# An antibody Fv against a helical face of a DUF3310 protein

This site on the DUF3310 domain-containing protein mixes acidic, basic and nonpolar side chains on a mostly helical surface. A binder has to cover nonpolar groups while leaving the neighbouring charges either paired or solvated. All structures here are models, and every effect on binding is computed from them rather than measured.

Target: MMAELAAPATQGPQGPRKHAHYHKPCPYPSIDVYRVLELFNVVDPCIQHAVKKLLVAGGRGQKDITKDIQESIDTLIRWQEMRAEETR

Starting Fv: VH: QVQLQQSGPRLVRPSQTLSLTCAISGDSLSTGGHFWSWIRQSPSRGLEWLGRTFALDSDLNKYAVSVESRITVNPDTSRNQFTLQLNSVTPEDTALYYCARESGGRSGGAYFDYWGQGTLVTVSS VL: QSALTQPASVSGSPGQSITISCTGTSSDVRYFNYVHWYQQHPDKAPKVLLYEVNKRPSGVSSRFSGSKSGNTASLTISGLQAEDQADYHCQSRLRNNILVFGGGTKLTVL

Computed backbone of the complex, before any changes:
Amino acid sequence: MMAELAAPATQGPQGPRKHAHYHKPCPYPSIDVYRVLELFNVVDPCIQHAVKKLLVAGGRGQKDITKDIQESIDTLIRWQEMRAEETR
Amino acid sequence: QVQLQQSGPRLVRPSQTLSLTCAISGDSLSTGGHFWSWIRQSPSRGLEWLGRTFALDSDLNKYAVSVESRITVNPDTSRNQFTLQLNSVTPEDTALYYCARESGGRSGGAYFDYWGQGTLVTVSS
Amino acid sequence: QSALTQPASVSGSPGQSITISCTGTSSDVRYFNYVHWYQQHPDKAPKVLLYEVNKRPSGVSSRFSGSKSGNTASLTISGLQAEDQADYHCQSRLRNNILVFGGGTKLTVL
């Protein structure tokens, strides 16, 4: 069971932890963007789409970063539109 | 009004592929605001979520562990529909199949706000 | 078995209050934060009754209420009526964005 595997003691910064919810136990030796989404419990499709694009922005070349940023903006705008529809 | 209209065969032979289609009206797959899911219901297992697709990025697709080796859910944005393919079916796959839209709500919860009418699929020789 | 456990059946008389439980058996309680409830009449698709534990969609009677304590969510129907006779399903999300339903509860109105 992944949750029951002995993970190393925290590899976080020395000293008191600030904003504890920013720190997630990670039992994996390496992670990809999908594991980041899982570890931080990102469930909303617009938010998942935006986070994925931002984490890998420009990875296919410098020309692509502007496109990745714009797609993130577009999906976050869509998120806002959906929340506005729900309050009506 | 969002409406989900299902279509596909009602009888499938063992070892074949079960294929169903869900056509969407009153909403658009291409706007990217929702996950779209397939769910099935049988007397022995109740409701069982099978998997979901996100039309703008198939990397966000996800499938239930019990079927992940046999299932594909695909969007078709040009026809505003999505499909279920379940390979290598057995009589245990006999069930009432539903498509559904997944809503996130304001807290990001994952619930199904619109459902198709259901398609009873029998897997039998 | 499902990661969410519901009683197979519950019964009550008109005017009574009844409660249907939904208990998470997953080891990761964080992902069992939001429970949703669906009502399903015979030969019909499920219809969302409550979402995010206790929120009612427009058109759902205030006789339906929800709560959650620890790993157990509850649906309460007060002032039980004949048309409440249906199947009730809970649903939540587990780790890795896997969605799960409870086994379902048949409510009989006596």

Numbering is sequential along each chain, not by an antibody scheme. Binder residues are marked VH or VL, and unmarked residues belong to the target. Each mutant is built on and compared with the template, the best design so far.

## CDR-H1 and the light-chain rim

VH T31→R + VH F35→Y probably makes no difference to predicted binding. VH T31 only grazes R78, whereas the arginine lies against it and forms a salt bridge with E85, at the price of bringing like charges together. The tyrosine keeps the phenylalanine's contact with P45 and trades packing on Q48 for a hydrogen bond. The pair is not carried forward.

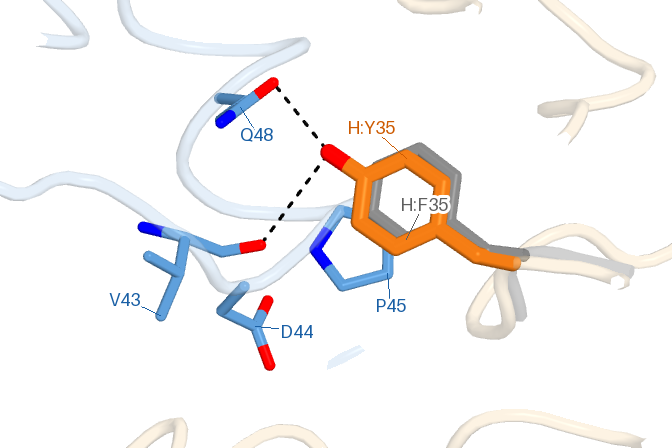
VH F35→Y beside V43, D44, P45 and Q48, with the old side chain gray, the new one orange and target residues blue. Throughout, dashed lines are the polar contacts of just the one model drawn; some don't hold up in repeat predictions, and the text doesn't count them.

VL Y31→H, compared with the template, produces equivalent predicted binding. Neither ring holds a steady contact with the target from this CDR-L1 position, and the template stays.

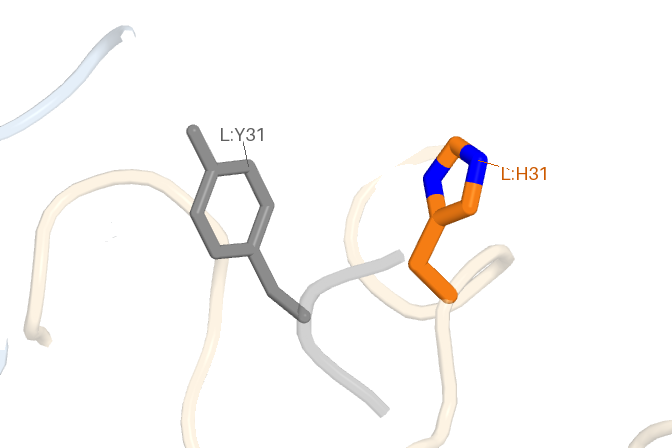
VL Y31→H, with the old binder laid onto the new pose and no target residue near enough to draw.

The mutant carrying VL R95→K matches the template in modelled binding. The CDR-L3 arginine hydrogen-bonds to Y28, while the lysine merely brushes E38. A new hydrogen bond from the VL N96 backbone to E38 may offset the loss. The arginine is retained.

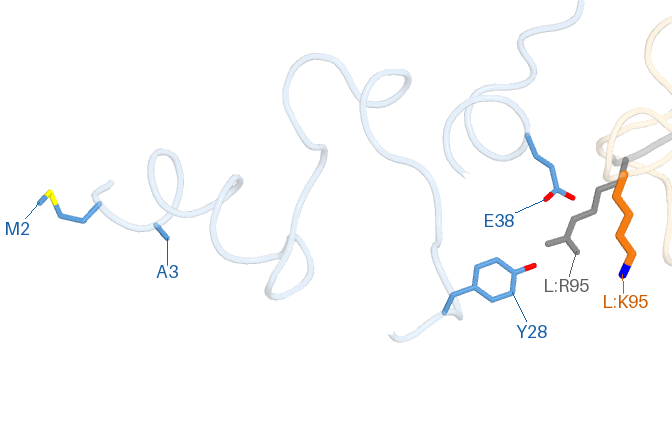
VL R95→K with M2, A3, Y28 and E38.

Here is what VH G33→V + VH R106→P does: it lowers predicted affinity. In the template, VH G33 sits lightly against P45, C46, R78 and M82, and VH R106 in CDR-H3 rests on R83 and hydrogen-bonds to its backbone. The mutant cannot be placed reliably and is dropped. Valine may crowd the site, and proline cannot donate that hydrogen bond, but the two effects are not separated.

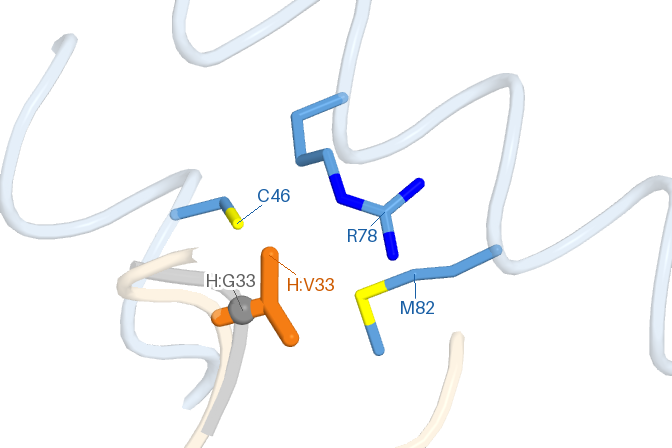
VH G33→V with C46, R78 and M82.

Introduced into the template, VH G32→F + VL N96→K produces a predicted loss in binding. The glycine just reaches C46, and the asparagine packs against E38. A large ring may not fit where glycine sits, but the mutant has no dependable pose, so contacts cannot assign the loss. Neither mutation is kept.

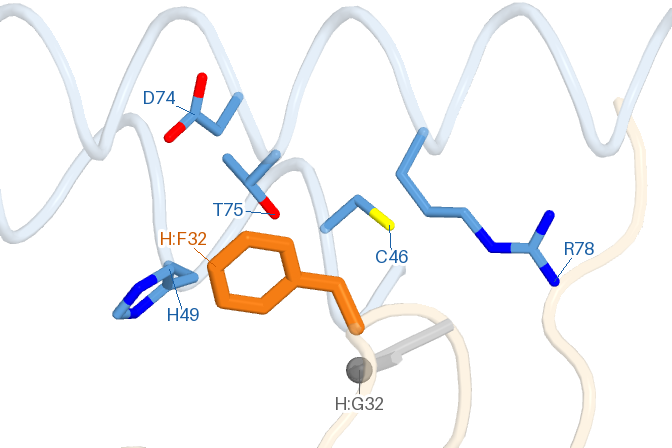
VH G32→F with C46, H49, D74, T75 and R78.

VH L56→E + VL R95→K is expected to make no difference to binding. VH L56 in CDR-H2 only skims H49, and the glutamate skims H49 and T75 without finding a salt bridge. The lysine again gives up the bond to Y28 for a glancing contact with E38. The template is unchanged.

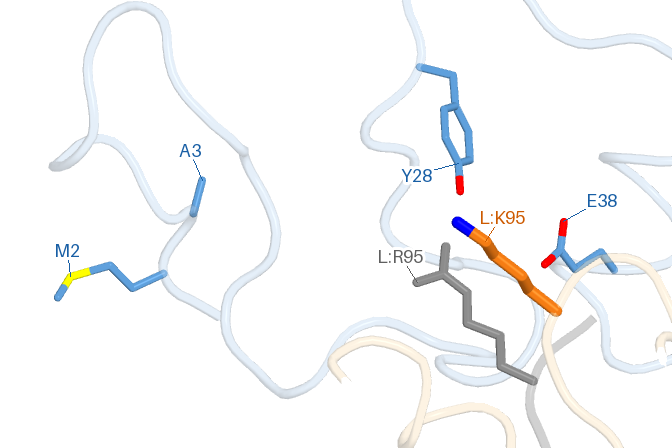
VL R95→K in the double mutant, with M2, A3, Y28 and E38.

VL Y31→N, set against the template, gives equivalent computed binding and is not adopted. Like tyrosine and histidine, asparagine makes no lasting contact, which suggests that this template asks little of the position.

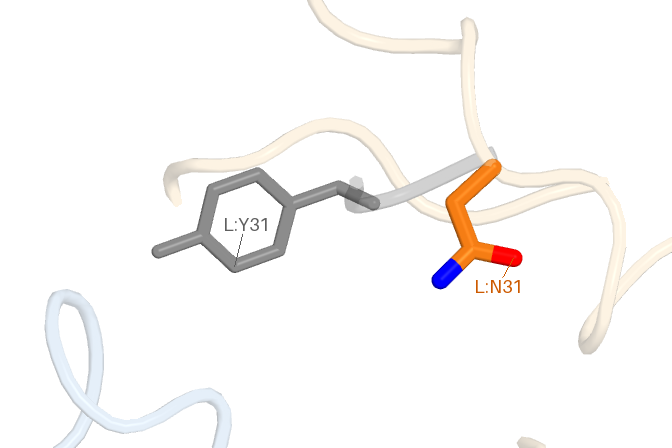
VL Y31→N, with the old binder overlaid on the new pose and no target residue within drawing range.

## The CDR3 loops at V43

The mutant carrying VH A110→V + VL R93→I outperforms the template in predicted binding. VH A110 has no steady contact, but valine reaches V43 in a target loop. The isoleucine loses the arginine's hydrogen bond to N41 and keeps its packing against V43. Surrounding a nonpolar side chain with branched aliphatic groups plausibly outweighs the lost bond, although neither mutation is tested alone. This mutant becomes the template.

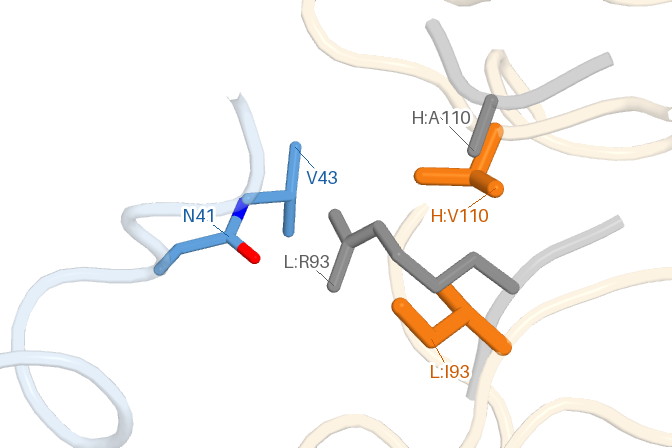
VH A110→V + VL R93→I with N41 and V43.

## CDR-H1 and CDR-H2 over the helices

Here is the effect of VH G33→L + VL N96→R: it lowers computed affinity. Leucine turns the glycine's faint contacts with C46, R78 and M82 into packing. Arginine adds a salt bridge to the existing contact with E38 but comes close to the positive R35, and VH D57 gains a hydrogen bond to H49. Repulsion or strain from replacing glycine may cost more than these contacts return. Both mutations are discarded.

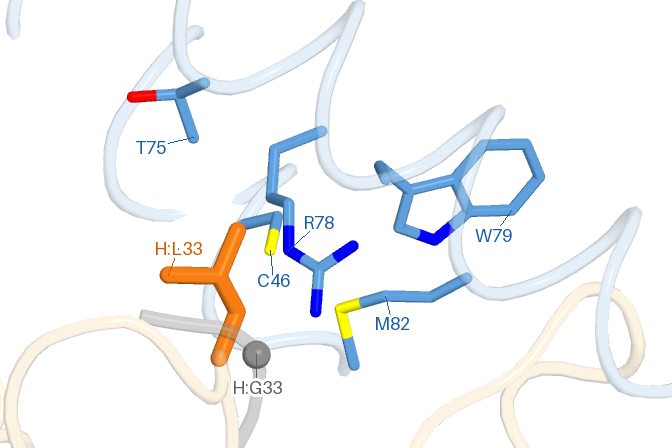
VH G33→L with C46, T75, R78, W79 and M82.

Placed in the template, VH F35→L produces a loss in modelled binding. Phenylalanine spans P45 and Q48, while leucine reaches only P45. Elsewhere, VH G32 and VH D57 gain hydrogen bonds to R78 and H49 respectively, and VH L60 meets P45, but packing is lost between VH D57 and K52 and between VL N96 and E38. The broad ring seems to seat the Fv better, and it stays.

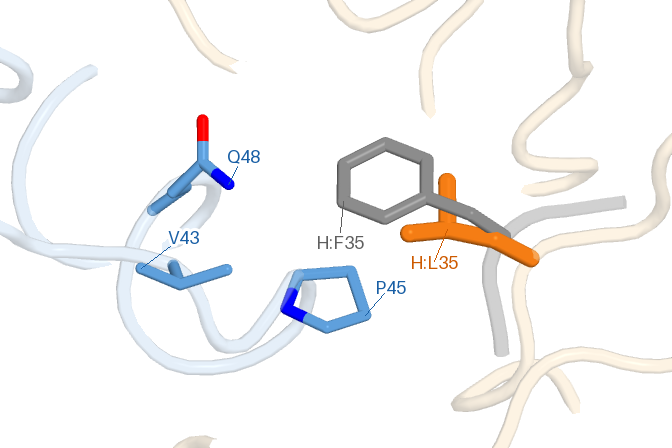
VH F35→L with V43, P45 and Q48.

VH L60→Y is predicted to impair binding severely. The CDR-H2 leucine lies against Q48 and H49, and the mutant yields no trustworthy pose. A longer, rigid ring with a hydroxyl probably cannot fit against this helix. Leucine is retained.

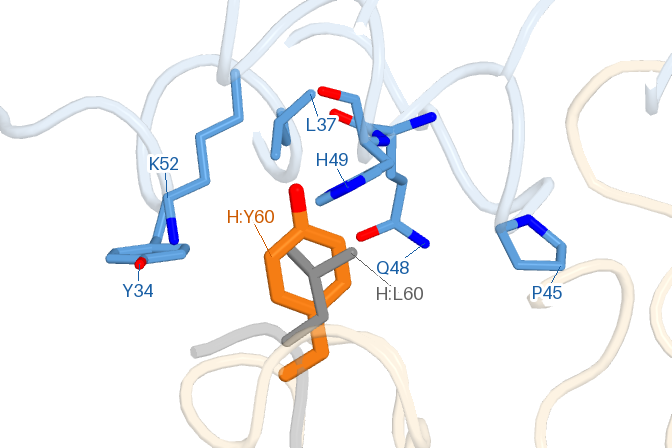
VH L60→Y with Y34, L37, P45, Q48, H49 and K52.

## The CDR-L3 and CDR-H1 flanks

VL N96→Y, compared with the template, produces equivalent modelled binding and is not kept. Tyrosine rests on E38 as asparagine does, and VL N97 picks up a contact with V43. Bulk alone therefore seems tolerated here, so the earlier losses with lysine and arginine may reflect their charge or the accompanying glycine mutations.

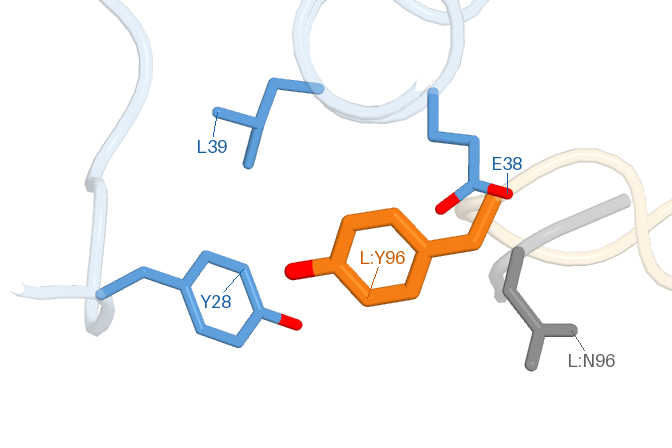
VL N96→Y with Y28, E38 and L39.

The mutant carrying VH T31→R alone outperforms the template in computed binding. In this template the threonine packs against R78 and hydrogen-bonds to it through both backbone and side chain. Arginine gives up those bonds, keeps the packing and forms a salt bridge with E85, which apparently outweighs the nearby like charge of R78. The mutation joins the template.

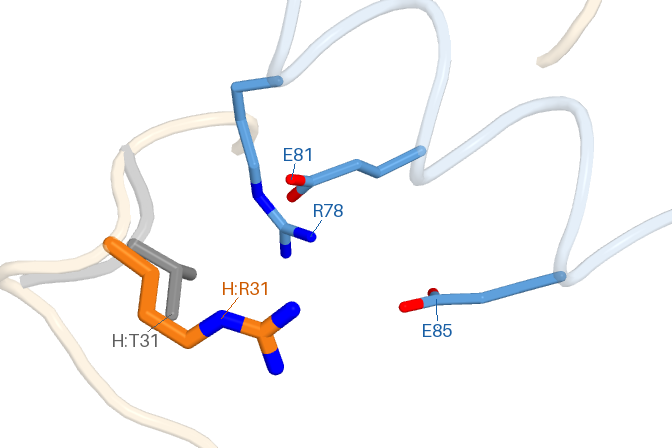
VH T31→R with R78, E81 and E85.

Here is what VL I98→R does: it raises predicted affinity. Neither side chain makes steady contact with the target, so direct contacts do not explain the gain. The neighbouring VL N97 now packs against E38, which may reflect a shift in CDR-L3. The mutation is carried forward.

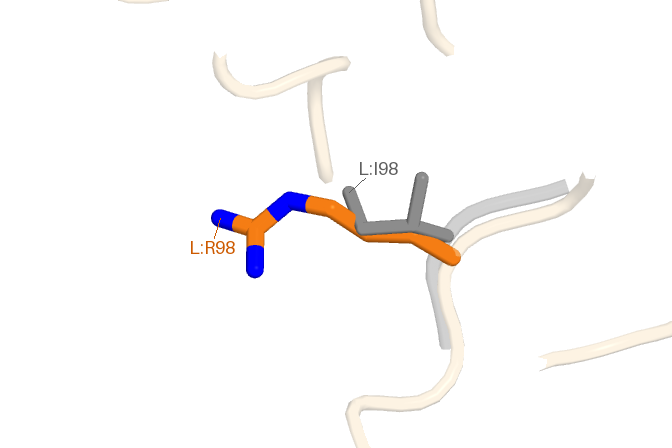
VL I98→R, with no target residue close enough to draw.

Introduced into the template, VH F35→Y produces a predicted loss in binding, and phenylalanine stays. Tyrosine keeps the packing on P45 and Q48 and adds a hydrogen bond to Q48, so the contacts alone do not account for the loss. Stripping water from the hydroxyl may cost more than the bond repays. Such a penalty could have masked the benefit of VH T31→R in the first mutant, though the templates differ.

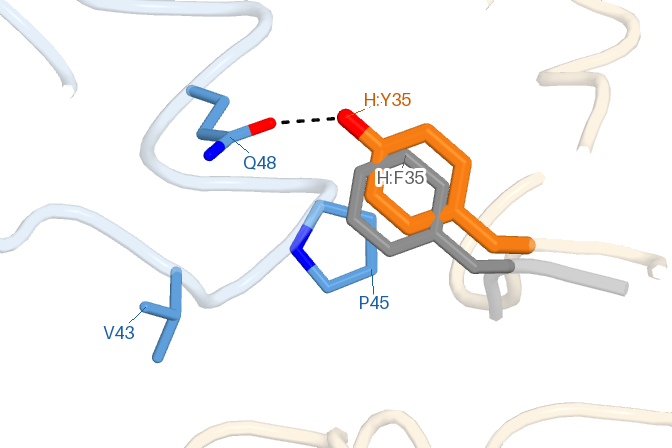
VH F35→Y with V43, P45 and Q48.

## The whole interface

The best design carries VH T31→R + VH A110→V + VL R93→I + VL I98→R. It is predicted to bind far better than the starting Fv, with moderate confidence in the modelled interface.

Final Fv: VH: QVQLQQSGPRLVRPSQTLSLTCAISGDSLSRGGHFWSWIRQSPSRGLEWLGRTFALDSDLNKYAVSVESRITVNPDTSRNQFTLQLNSVTPEDTALYYCARESGGRSGGVYFDYWGQGTLVTVSS VL: QSALTQPASVSGSPGQSITISCTGTSSDVRYFNYVHWYQQHPDKAPKVLLYEVNKRPSGVSSRFSGSKSGNTASLTISGLQAEDQADYHCQSILRNNRLVFGGGTKLTVL

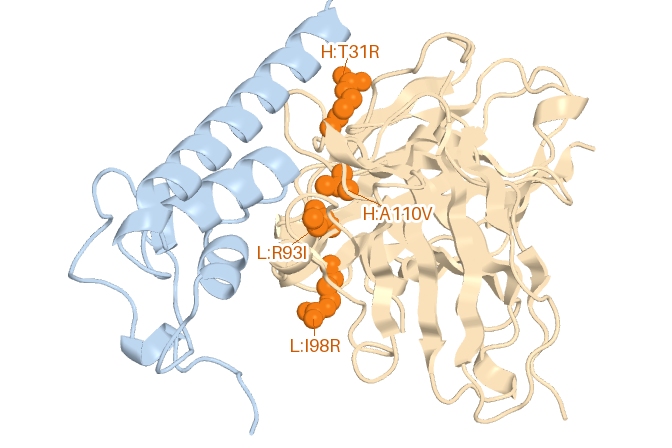
The final complex, with the target pale blue, the binder pale orange and side chains that differ from the start as orange spheres.

The predictions favor a closely fitted nonpolar centre over P45, Q48 and H49, with phenylalanine at VH 35 and leucine at VH 60. They also favor the aliphatic pair VH V110 and VL I93 on V43, an arginine at VH 31 that reaches E85, and, for less clear reasons, arginine at VL 98.

Several positions support the modelled interface without having been varied. The rings of VH F54 and VH H34 cover P45 and H49, and M82, respectively. The acidic VH D57 and VH D59 pair with K52, and the basic VH K62 pairs with E38.

The predictions argue against tyrosine at VH 60 above all, and against leucine or tyrosine at VH 35. Bulk at VH G32 or VH G33, proline at VH 106 and positive charge at VL 96 are also suspect, though each appears only in a double mutant.